Minibinder mutations against a Caudoviricetes coil containing protein

Target, a coil containing protein from unclassified Caudoviricetes (possibly one domain of it): MKLTLKTCLARADELGIEIHGDPSYRGDCPLEDSDLASFFAWDRYNYPQYESLIFHCETEFNPTSDSSYAYHTKSKAKGRLDGIADIVCLPVSSGAPAFLCELKRLDISKSLASKKRKEHFETQLLLLSSQKSFGNIAIVALGLEATRTAFKEYIDEYGKS

Starting binder, 91 residues: MADFDISDPEDRKAAAKLVALFIFDGDQAFKDEPELREANKELYAKYPEKDEEFKEENPELLEEALAFLKKKLSEEQLEKVREFYEKHKDQ

Co-folded model of the target and the binder:
Amino acid sequence: MKLTLKTCLARADELGIEIHGDPSYRGDCPLEDSDLASFFAWDRYNYPQYESLIFHCETEFNPTSDSSYAYHTKSKAKGRLDGIADIVCLPVSSGAPAFLCELKRLDISKSLASKKRKEHFETQLLLLSSQKSFGNIAIVALGLEATRTAFKEYIDEYGKS
Amino acid sequence: MADFDISDPEDRKAAAKLVALFIFDGDQAFKDEPELREANKELYAKYPEKDEEFKEENPELLEEALAFLKKKLSEEQLEKVREFYEKHKDQ
């Protein structure tokens, strides 16, 4: 079956992964890296008490030589997990779940524009689904505001007052 | 922008990725350059979600997109598109 935006969204639903935001929005919007940087700046300003719990696991590097394949093989052997969510927050209180959020552009069609990006999204969804099966919060969020809102809701429910 | 020989598979793949990056990732990179921004909007409107068609399914669409860019943009602007591609082609 040909991978399309529609089948990718249906796959998220099939795996029980919520997509926060409006998957029908189309238009100019910030790049994922821009929204990710904005999220962490906002988070550090608003929730400094959780700074040591929340992070981004960088899974891509600029190749510096023809040994990029060897580097990636060794990095995976040391525990790199391809497809892990952009935002990971360890539990903010005793008994709380972790929070994992894959950040996509506000216009998700631009995040999933190619076959390679759609295939990578499947990998991301499978990892989110696995995290959900362990009781963690695992979602996709479209754009900065949906991401901020989802994290606020997580903190409101599980954070310490 | 360098000449691409669409009959050459390597050139076709490079050209397809250049066009797709311009269409789907270029809206922010060129938001402050009116002619580039307009070209991006026109191609996105015509070719939404068609990255695969540019690469392997319909090289005629790729030729149309390249012709549009060459007609719409100056050589200086085309070089900016090439520089954007070179910066981001390994994504």

The site was largely charged. It took in the target's Arg26 to Leu31 loop, a mostly basic stretch from Arg105 to Lys118, and Lys2 and Leu5 near the N terminus. The starting binder met it with helices 1 to 3 and a connecting loop. Binding was never measured, and all structures and effects described here came from a structure prediction model. Each mutant was made from, and compared with, the best design so far, called the reference.

1. Leu21Gln, Glu49Ile, Asp51Glu and Glu52Asp were made in the starting binder. Glu49 and Glu52 had formed salt bridges with target Arg26 and Lys118, Asp51 had rested on target Ser114, and Leu21 had grazed target Arg117. The mutant was predicted to bind far worse. No reliable complex emerged, possibly because one bridging carboxylate was removed and another lost reach.

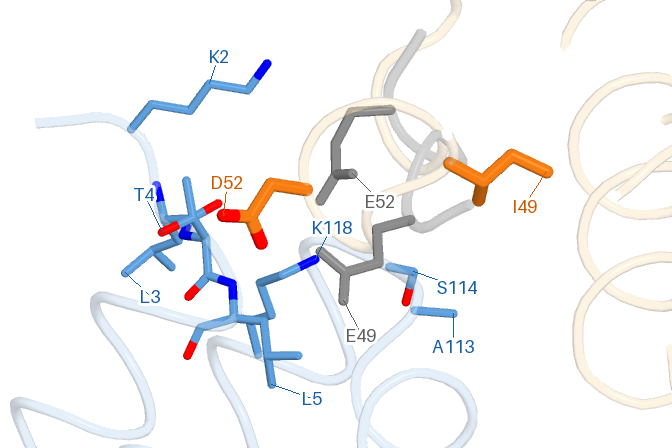
Glu52Asp and Glu49Ile laid onto the reference pose, with old side chains gray, new ones orange and target residues, including Leu5, Ser114 and Lys118, blue. Dashes in these pictures mark polar contacts in a single prediction; the text goes by what most predictions agree on, which may be fewer bonds.

2. Phe24Pro came with Ala29Val, Glu49Asp and Glu53Asp. Phe24 had lain against target Ala113, its backbone hydrogen bonded to target Arg105. The glutamates had paired with target Arg26 and Lys2, while Ala29 had no regular partner. The result was a large predicted loss, with the binder's placement uncertain. Proline may have distorted helix 1, and the shorter acids may have fallen short of their partners.

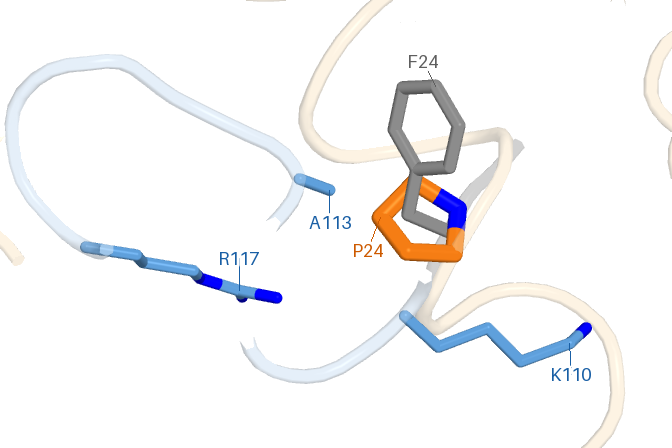
Phe24Pro with target Lys110, Ala113 and Arg117.

3. This mutant combined Phe24Glu, Tyr44Phe, Asp51Glu and Glu53Thr. Tyr44, in helix 2, had hydrogen bonded to target Asp107 and Ser109, and the other three had met target Ala113, Ser114 and Lys2. It was predicted to bind much worse and could not be placed with confidence. Removing the tyrosine hydroxyl was one plausible cause among several.

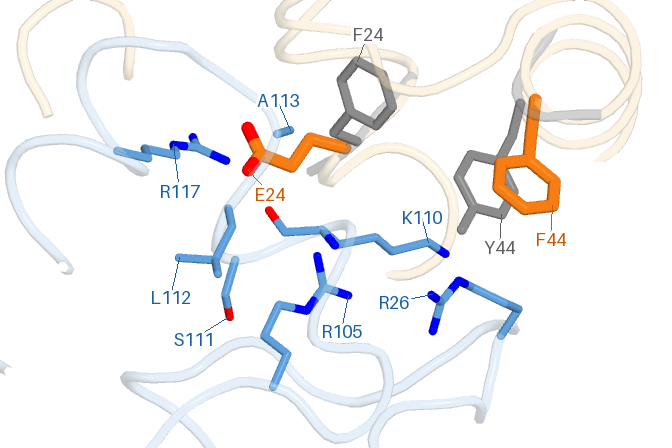
Phe24Glu and Tyr44Phe laid onto the reference pose, with target Arg26, Arg105, Lys110 and Ala113.

4. Ala2Leu, Ala20Ile and Asn40Arg enlarged residues near the binder's N terminus, in helix 1 and in helix 2, none in steady contact with the target. A large predicted loss followed. There was no dependable pose, and the original contacts offered no explanation.

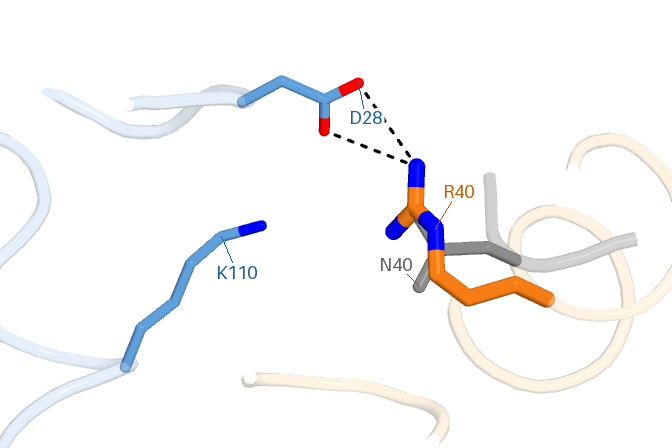
Asn40Arg with target Asp28 and Lys110.

5. Asp25Tyr replaced the helix 1 residue that had formed a salt bridge with target Arg117, and Lys70Ala changed helix 4, outside the interface. The pair was predicted to bind far worse. No convincing complex formed, so the effect of the missing carboxylate could not be separated from an indirect effect of Ala70.

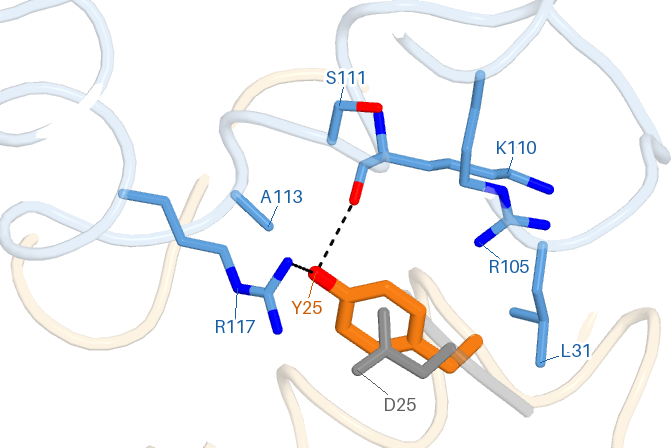
Asp25Tyr with target Leu31, Arg105, Lys110 and Arg117.

6. Asp25Phe and Glu57Asp altered the salt bridge partners of target Arg117 and Lys2. This was a predicted loss. Asp57 kept its bridge, but Phe25 only brushed target Leu31, Arg105, Lys110 and Arg117. Binder Glu52 also left target Lys115, which binder Glu53 now touched. The ring may have offered too little packing to repay the lost polar contact.

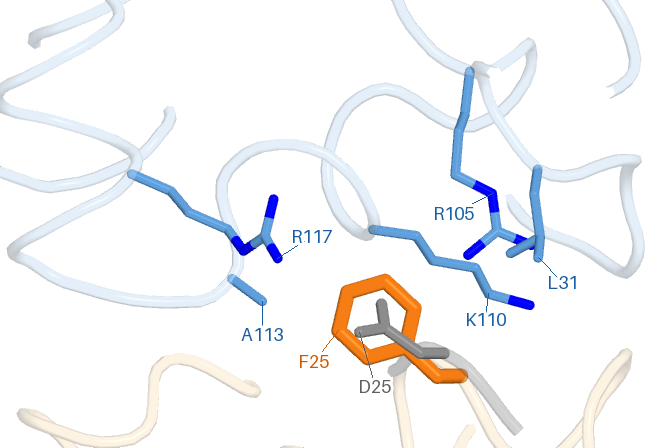
Asp25Phe with target Leu31, Arg105, Lys110 and Arg117.

7. Asp27Trp was joined by Glu52Arg, Glu57Thr and Asp90Lys. Asp27, in helix 1, had bridged target Arg105 and Lys110 and hydrogen bonded to the backbone of target Cys29. The glutamates had paired with target Lys118 and Lys2, and Asp90 had no steady partner. The mutant was predicted to bind far worse, with no settled pose. Stripping acids from a face that met so many basic residues was the likely reason.

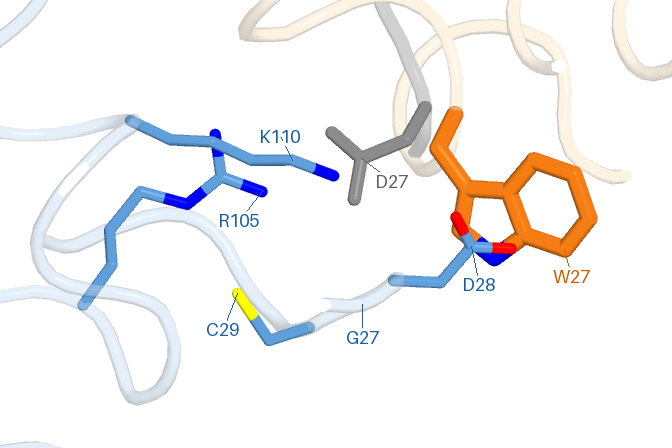
Asp27Trp laid onto the reference pose, with target Asp28, Cys29, Arg105 and Lys110.

8. Ala20Ile, Leu21Ala, Phe24Thr and Asp25Tyr all fell in helix 1. Phe24 had contacted target Arg105 and Ala113, Asp25 had bridged target Arg117, Leu21 had grazed that arginine, and Ala20 had no lasting contact. The mutant was predicted to bind better and became the reference. Thr24 kept the old contacts and added target Lys110, while Ile20 brushed target Ala113. Tyr25 hydrogen bonded to target Arg117 and lay against target Leu31, joined there by binder Phe84 and His88. Covering this leucine may have outweighed the loss of binder Lys41's bridge to target Asp28. Since Asp25Tyr and Ala20Ile had each appeared in an earlier predicted loss, the accompanying mutations evidently mattered.

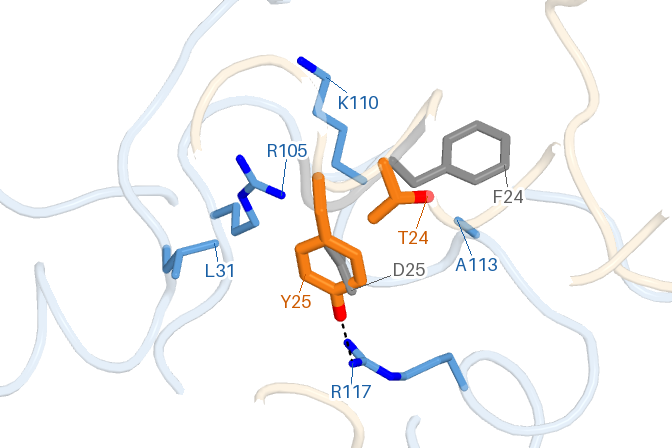
Phe24Thr and Asp25Tyr with target Leu31, Arg105, Lys110, Ala113 and Arg117.

9. Ala39Lys in helix 2 and Ala65Val in helix 4 replaced alanines outside the interface. Together they gave a predicted loss. Neither new residue reached the target, though binder Gln28 slipped off target Pro30 and binder Lys41 regained its bridge. The cause was presumably indirect, perhaps valine's poorer fit in helices.

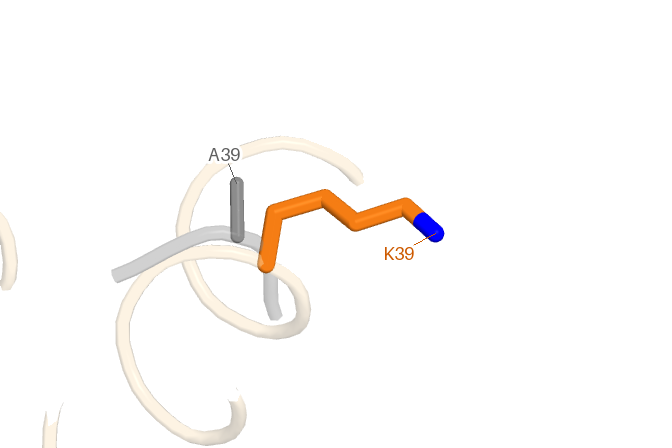
Ala39Lys, with no target residue near enough to draw.

10. Asp27Glu, Glu49Gly, Glu57Ala and His88Met came next. Asp27 had held target Cys29, Arg105 and Lys110, and Glu57 target Lys2. Glu49 had only skimmed target Thr4 and Leu5, while His88 had contacted target Leu31 and Arg117. The predicted loss was large and the pose unresolved. Glutamate preserved the charge at position 27 but may have been too long for that network, although the other mutations could also have been responsible.

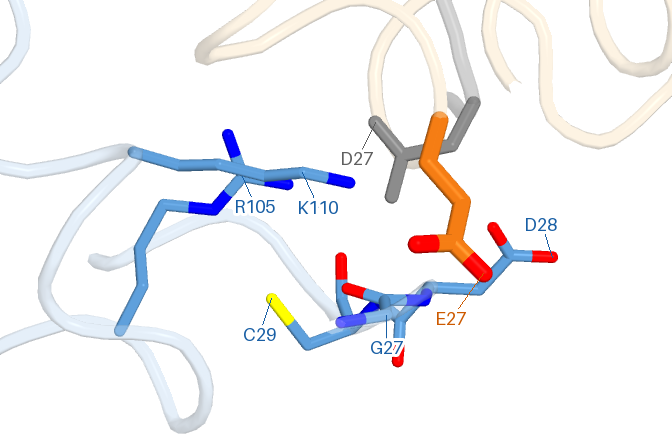
Asp27Glu laid onto the reference pose, with target Asp28, Cys29, Arg105 and Lys110.

11. Thr24Ile and Tyr25Asp were combined with Phe4Tyr and Lys17Ile, both off the interface. Thr24 had touched target Arg105, Lys110 and Ala113, and Tyr25 target Leu31 and Arg117. This mutant was predicted to bind much worse and lacked a trustworthy pose. Aspartate had served in the starting binder, but the remodelled helix may have come to rely on a ring against target Leu31.

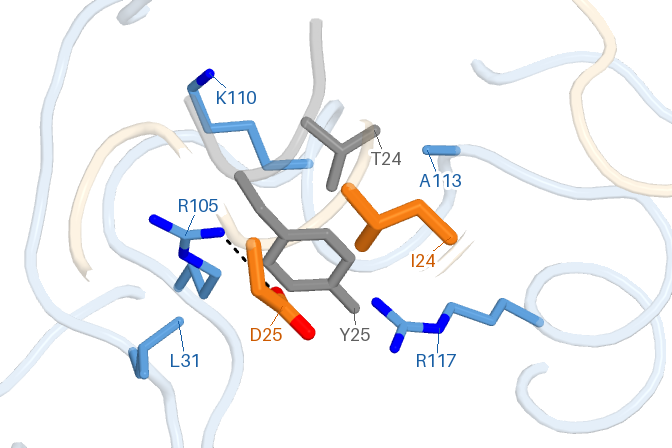
Thr24Ile and Tyr25Asp with target Leu31, Lys110, Ala113 and Arg117.

12. Ile20Met in helix 1 and Lys50Ala in the loop before helix 3 replaced residues that had lightly touched target Ala113. The outcome was a predicted gain, and both entered the reference. Met20 touched just as lightly and Ala50 made no steady contact, so the contacts did not explain it. Removing a positive charge near the target's basic stretch may have helped.

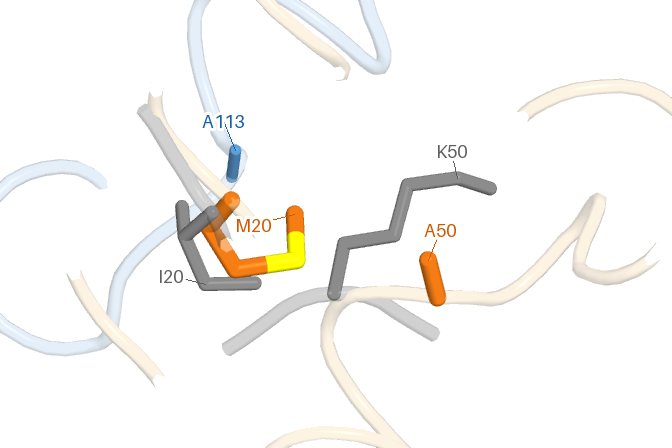
Ile20Met and Lys50Ala with target Ala113.

13. Asn40Arg was paired with Lys89Pro in the binder's tail. Asn40 had grazed target Asp28, and the backbone of Lys89 had hydrogen bonded to target Arg117. They brought a large predicted loss, with no reliable placement. Arg40 had also featured in mutant 4, suggesting that a long cation near target Lys110 was unwelcome, though it was never tested alone.

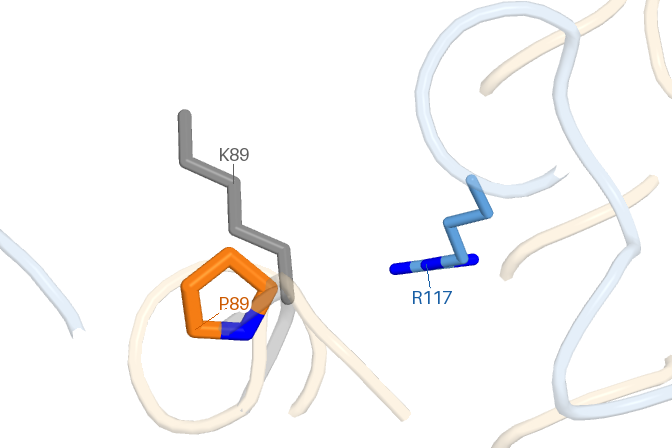
Lys89Pro with target Arg117.

14. This mutant carried Gln28Trp, Tyr44Trp, Glu52Val and Asp90Arg. Gln28 had hydrogen bonded to the backbone of target Cys29 and rested on target Pro30 and Leu31. Tyr44 had lain against target Arg26, Gly27 and Lys110 while bonding to target Asp107 and Ser109. Glu52 had touched target Thr4, and Asp90 had sat near the like charge of target Glu60. It was predicted to bind far worse. No clear pose remained, perhaps because the bulky tryptophans could not reproduce those hydrogen bonds.

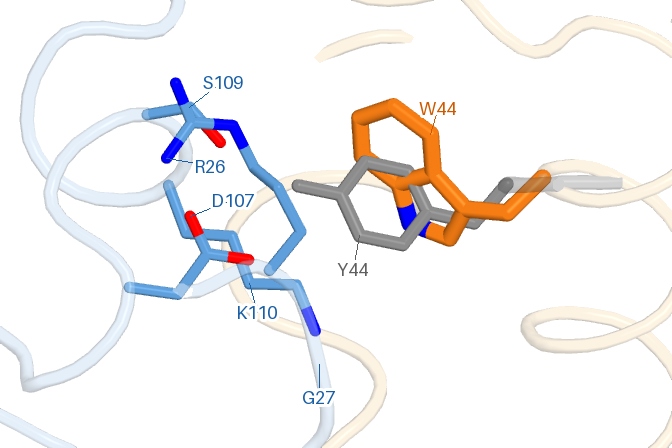
Tyr44Trp laid onto the reference pose, with target Arg26, Asp107, Ser109 and Lys110.

15. Asp11Glu, Met20Ile, Lys55Ile and Leu73Phe were made together. Of the old residues, only Met20 had reached the target, faintly, at Ala113. The mutant was predicted to bind better and replaced the reference. Ile20 made the same faint contact, the others made none, and binder Tyr25 and His88 lost their hydrogen bonds to target Arg117. Nothing at the interface accounted for the result; better internal packing or reduced positive charge were possibilities.

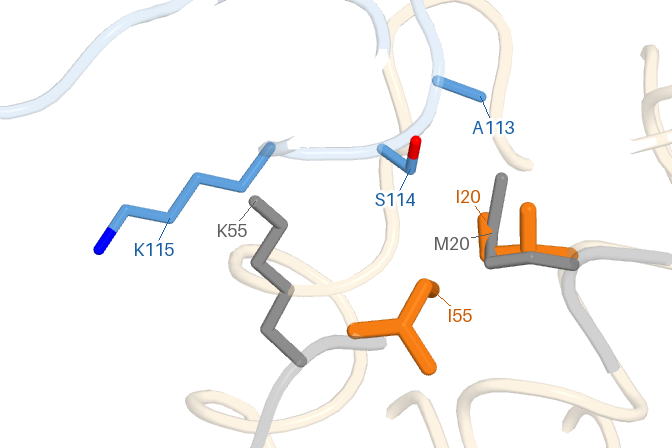
Met20Ile and Lys55Ile with target Ala113, Ser114 and Lys115.

16. Ala65Val and Lys89Pro were now combined. Ala65 had been clear of the target, and Lys89 had just reached target Arg117. The pair produced a large predicted loss. The Pro89 backbone and binder Tyr25 nevertheless hydrogen bonded to target Arg117, and binder Ile20 met target Ser114. Binder Asp27 replaced Thr24 in packing against target Lys110. These shifts gave no clear explanation, but both mutations had appeared in earlier predicted losses and may have strained the binder's backbone.

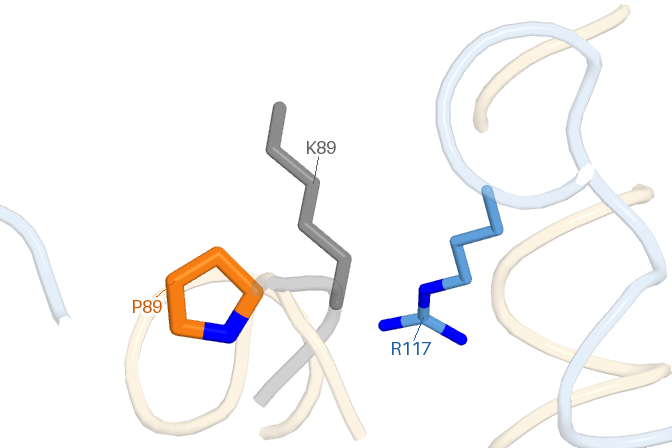
Lys89Pro with target Arg117.

17. Ala29Val in helix 1 and Arg82Glu in helix 5 changed residues without target partners, while Asp90Ser replaced one that had bridged target Lys116. The result was a predicted gain, and all three were carried forward. Ser90 skimmed target Glu60 and Arg117, and binder Glu49 settled against target Ser109. A neutral residue may have avoided repulsion from target Glu60, although no mutation was isolated.

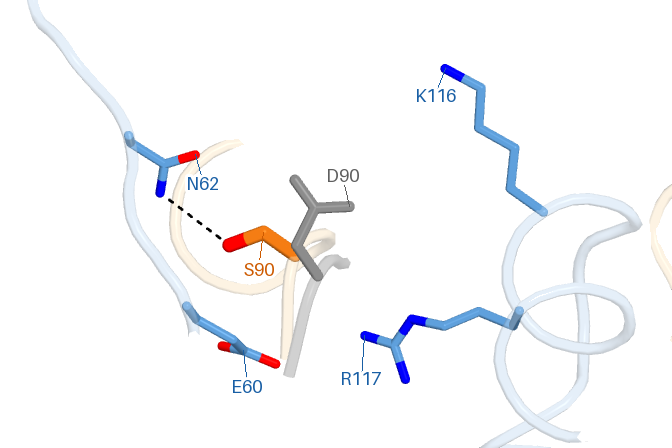
Asp90Ser with target Glu60, Asn62, Lys116 and Arg117.

18. Asp27Tyr, Glu49Tyr, Asp51Trp and Glu57Tyr exchanged acids for aromatics. Asp27 had bridged target Arg105 and Lys110, and the others target Arg26, Lys118 and Lys2, respectively. The mutant was predicted to bind far worse. It had no credible pose, probably because neutral rings could not replace the salt bridges.

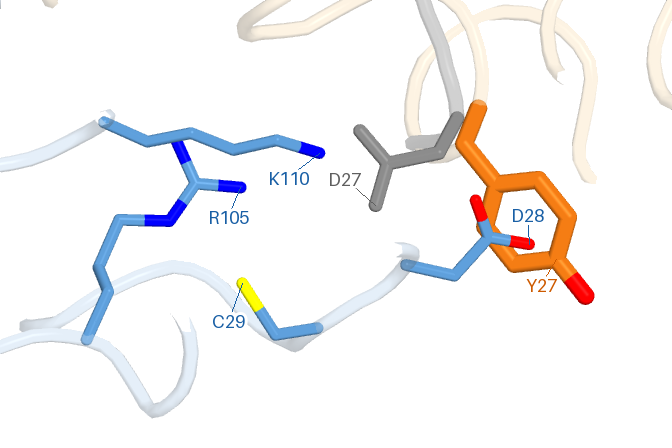
Asp27Tyr laid onto the reference pose, with target Asp28, Cys29, Arg105 and Lys110.

The best design was mutant 17, which had accumulated the changes from mutants 8, 12 and 15. It was predicted to bind far better than the start, with a confidently modelled interface.

Final sequence: MADFDISDPEERKAAAKLVIAFITYGDQVFKDEPELREANKELYAKYPEADEEFIEENPELLEEALAFLKKKFSEEQLEKVEEFYEKHKSQ

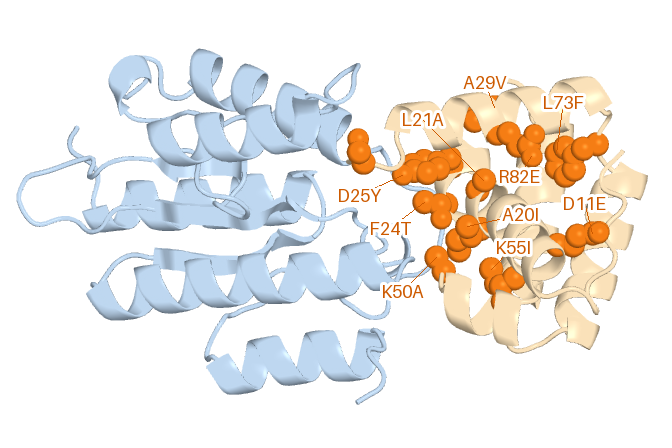
The final complex, with the target pale blue, the binder pale orange and side chains that differ from the start as orange spheres.

Overall, the predictions favored an acidic binder face with a precise polar core. Binder Asp27 joined target Arg105 and Lys110 and, with Gln28, bonded to the backbone of target Cys29, while Tyr44 supplied a hydroxyl for target Asp107 and Ser109. Acids at binder positions 49, 51 and 57 met target Arg26, Lys118 and Lys2, and Lys41 met target Asp28. Beside this core, the predictions favored rings at positions 25, 84 and 88 around target Leu31, threonine at 24 against target Lys110, a hydrophobic residue at 20 by target Ala113, and small neutral residues at 50 and 90.

They disfavored replacing Asp27, Gln28, Tyr44 or the interface acids from 49 to 57, even conservatively. Proline at 24 or 89, arginine at 40 and valine at 65 also appeared only in predicted losses. Because every mutant carried several mutations, each of these preferences remained an inference.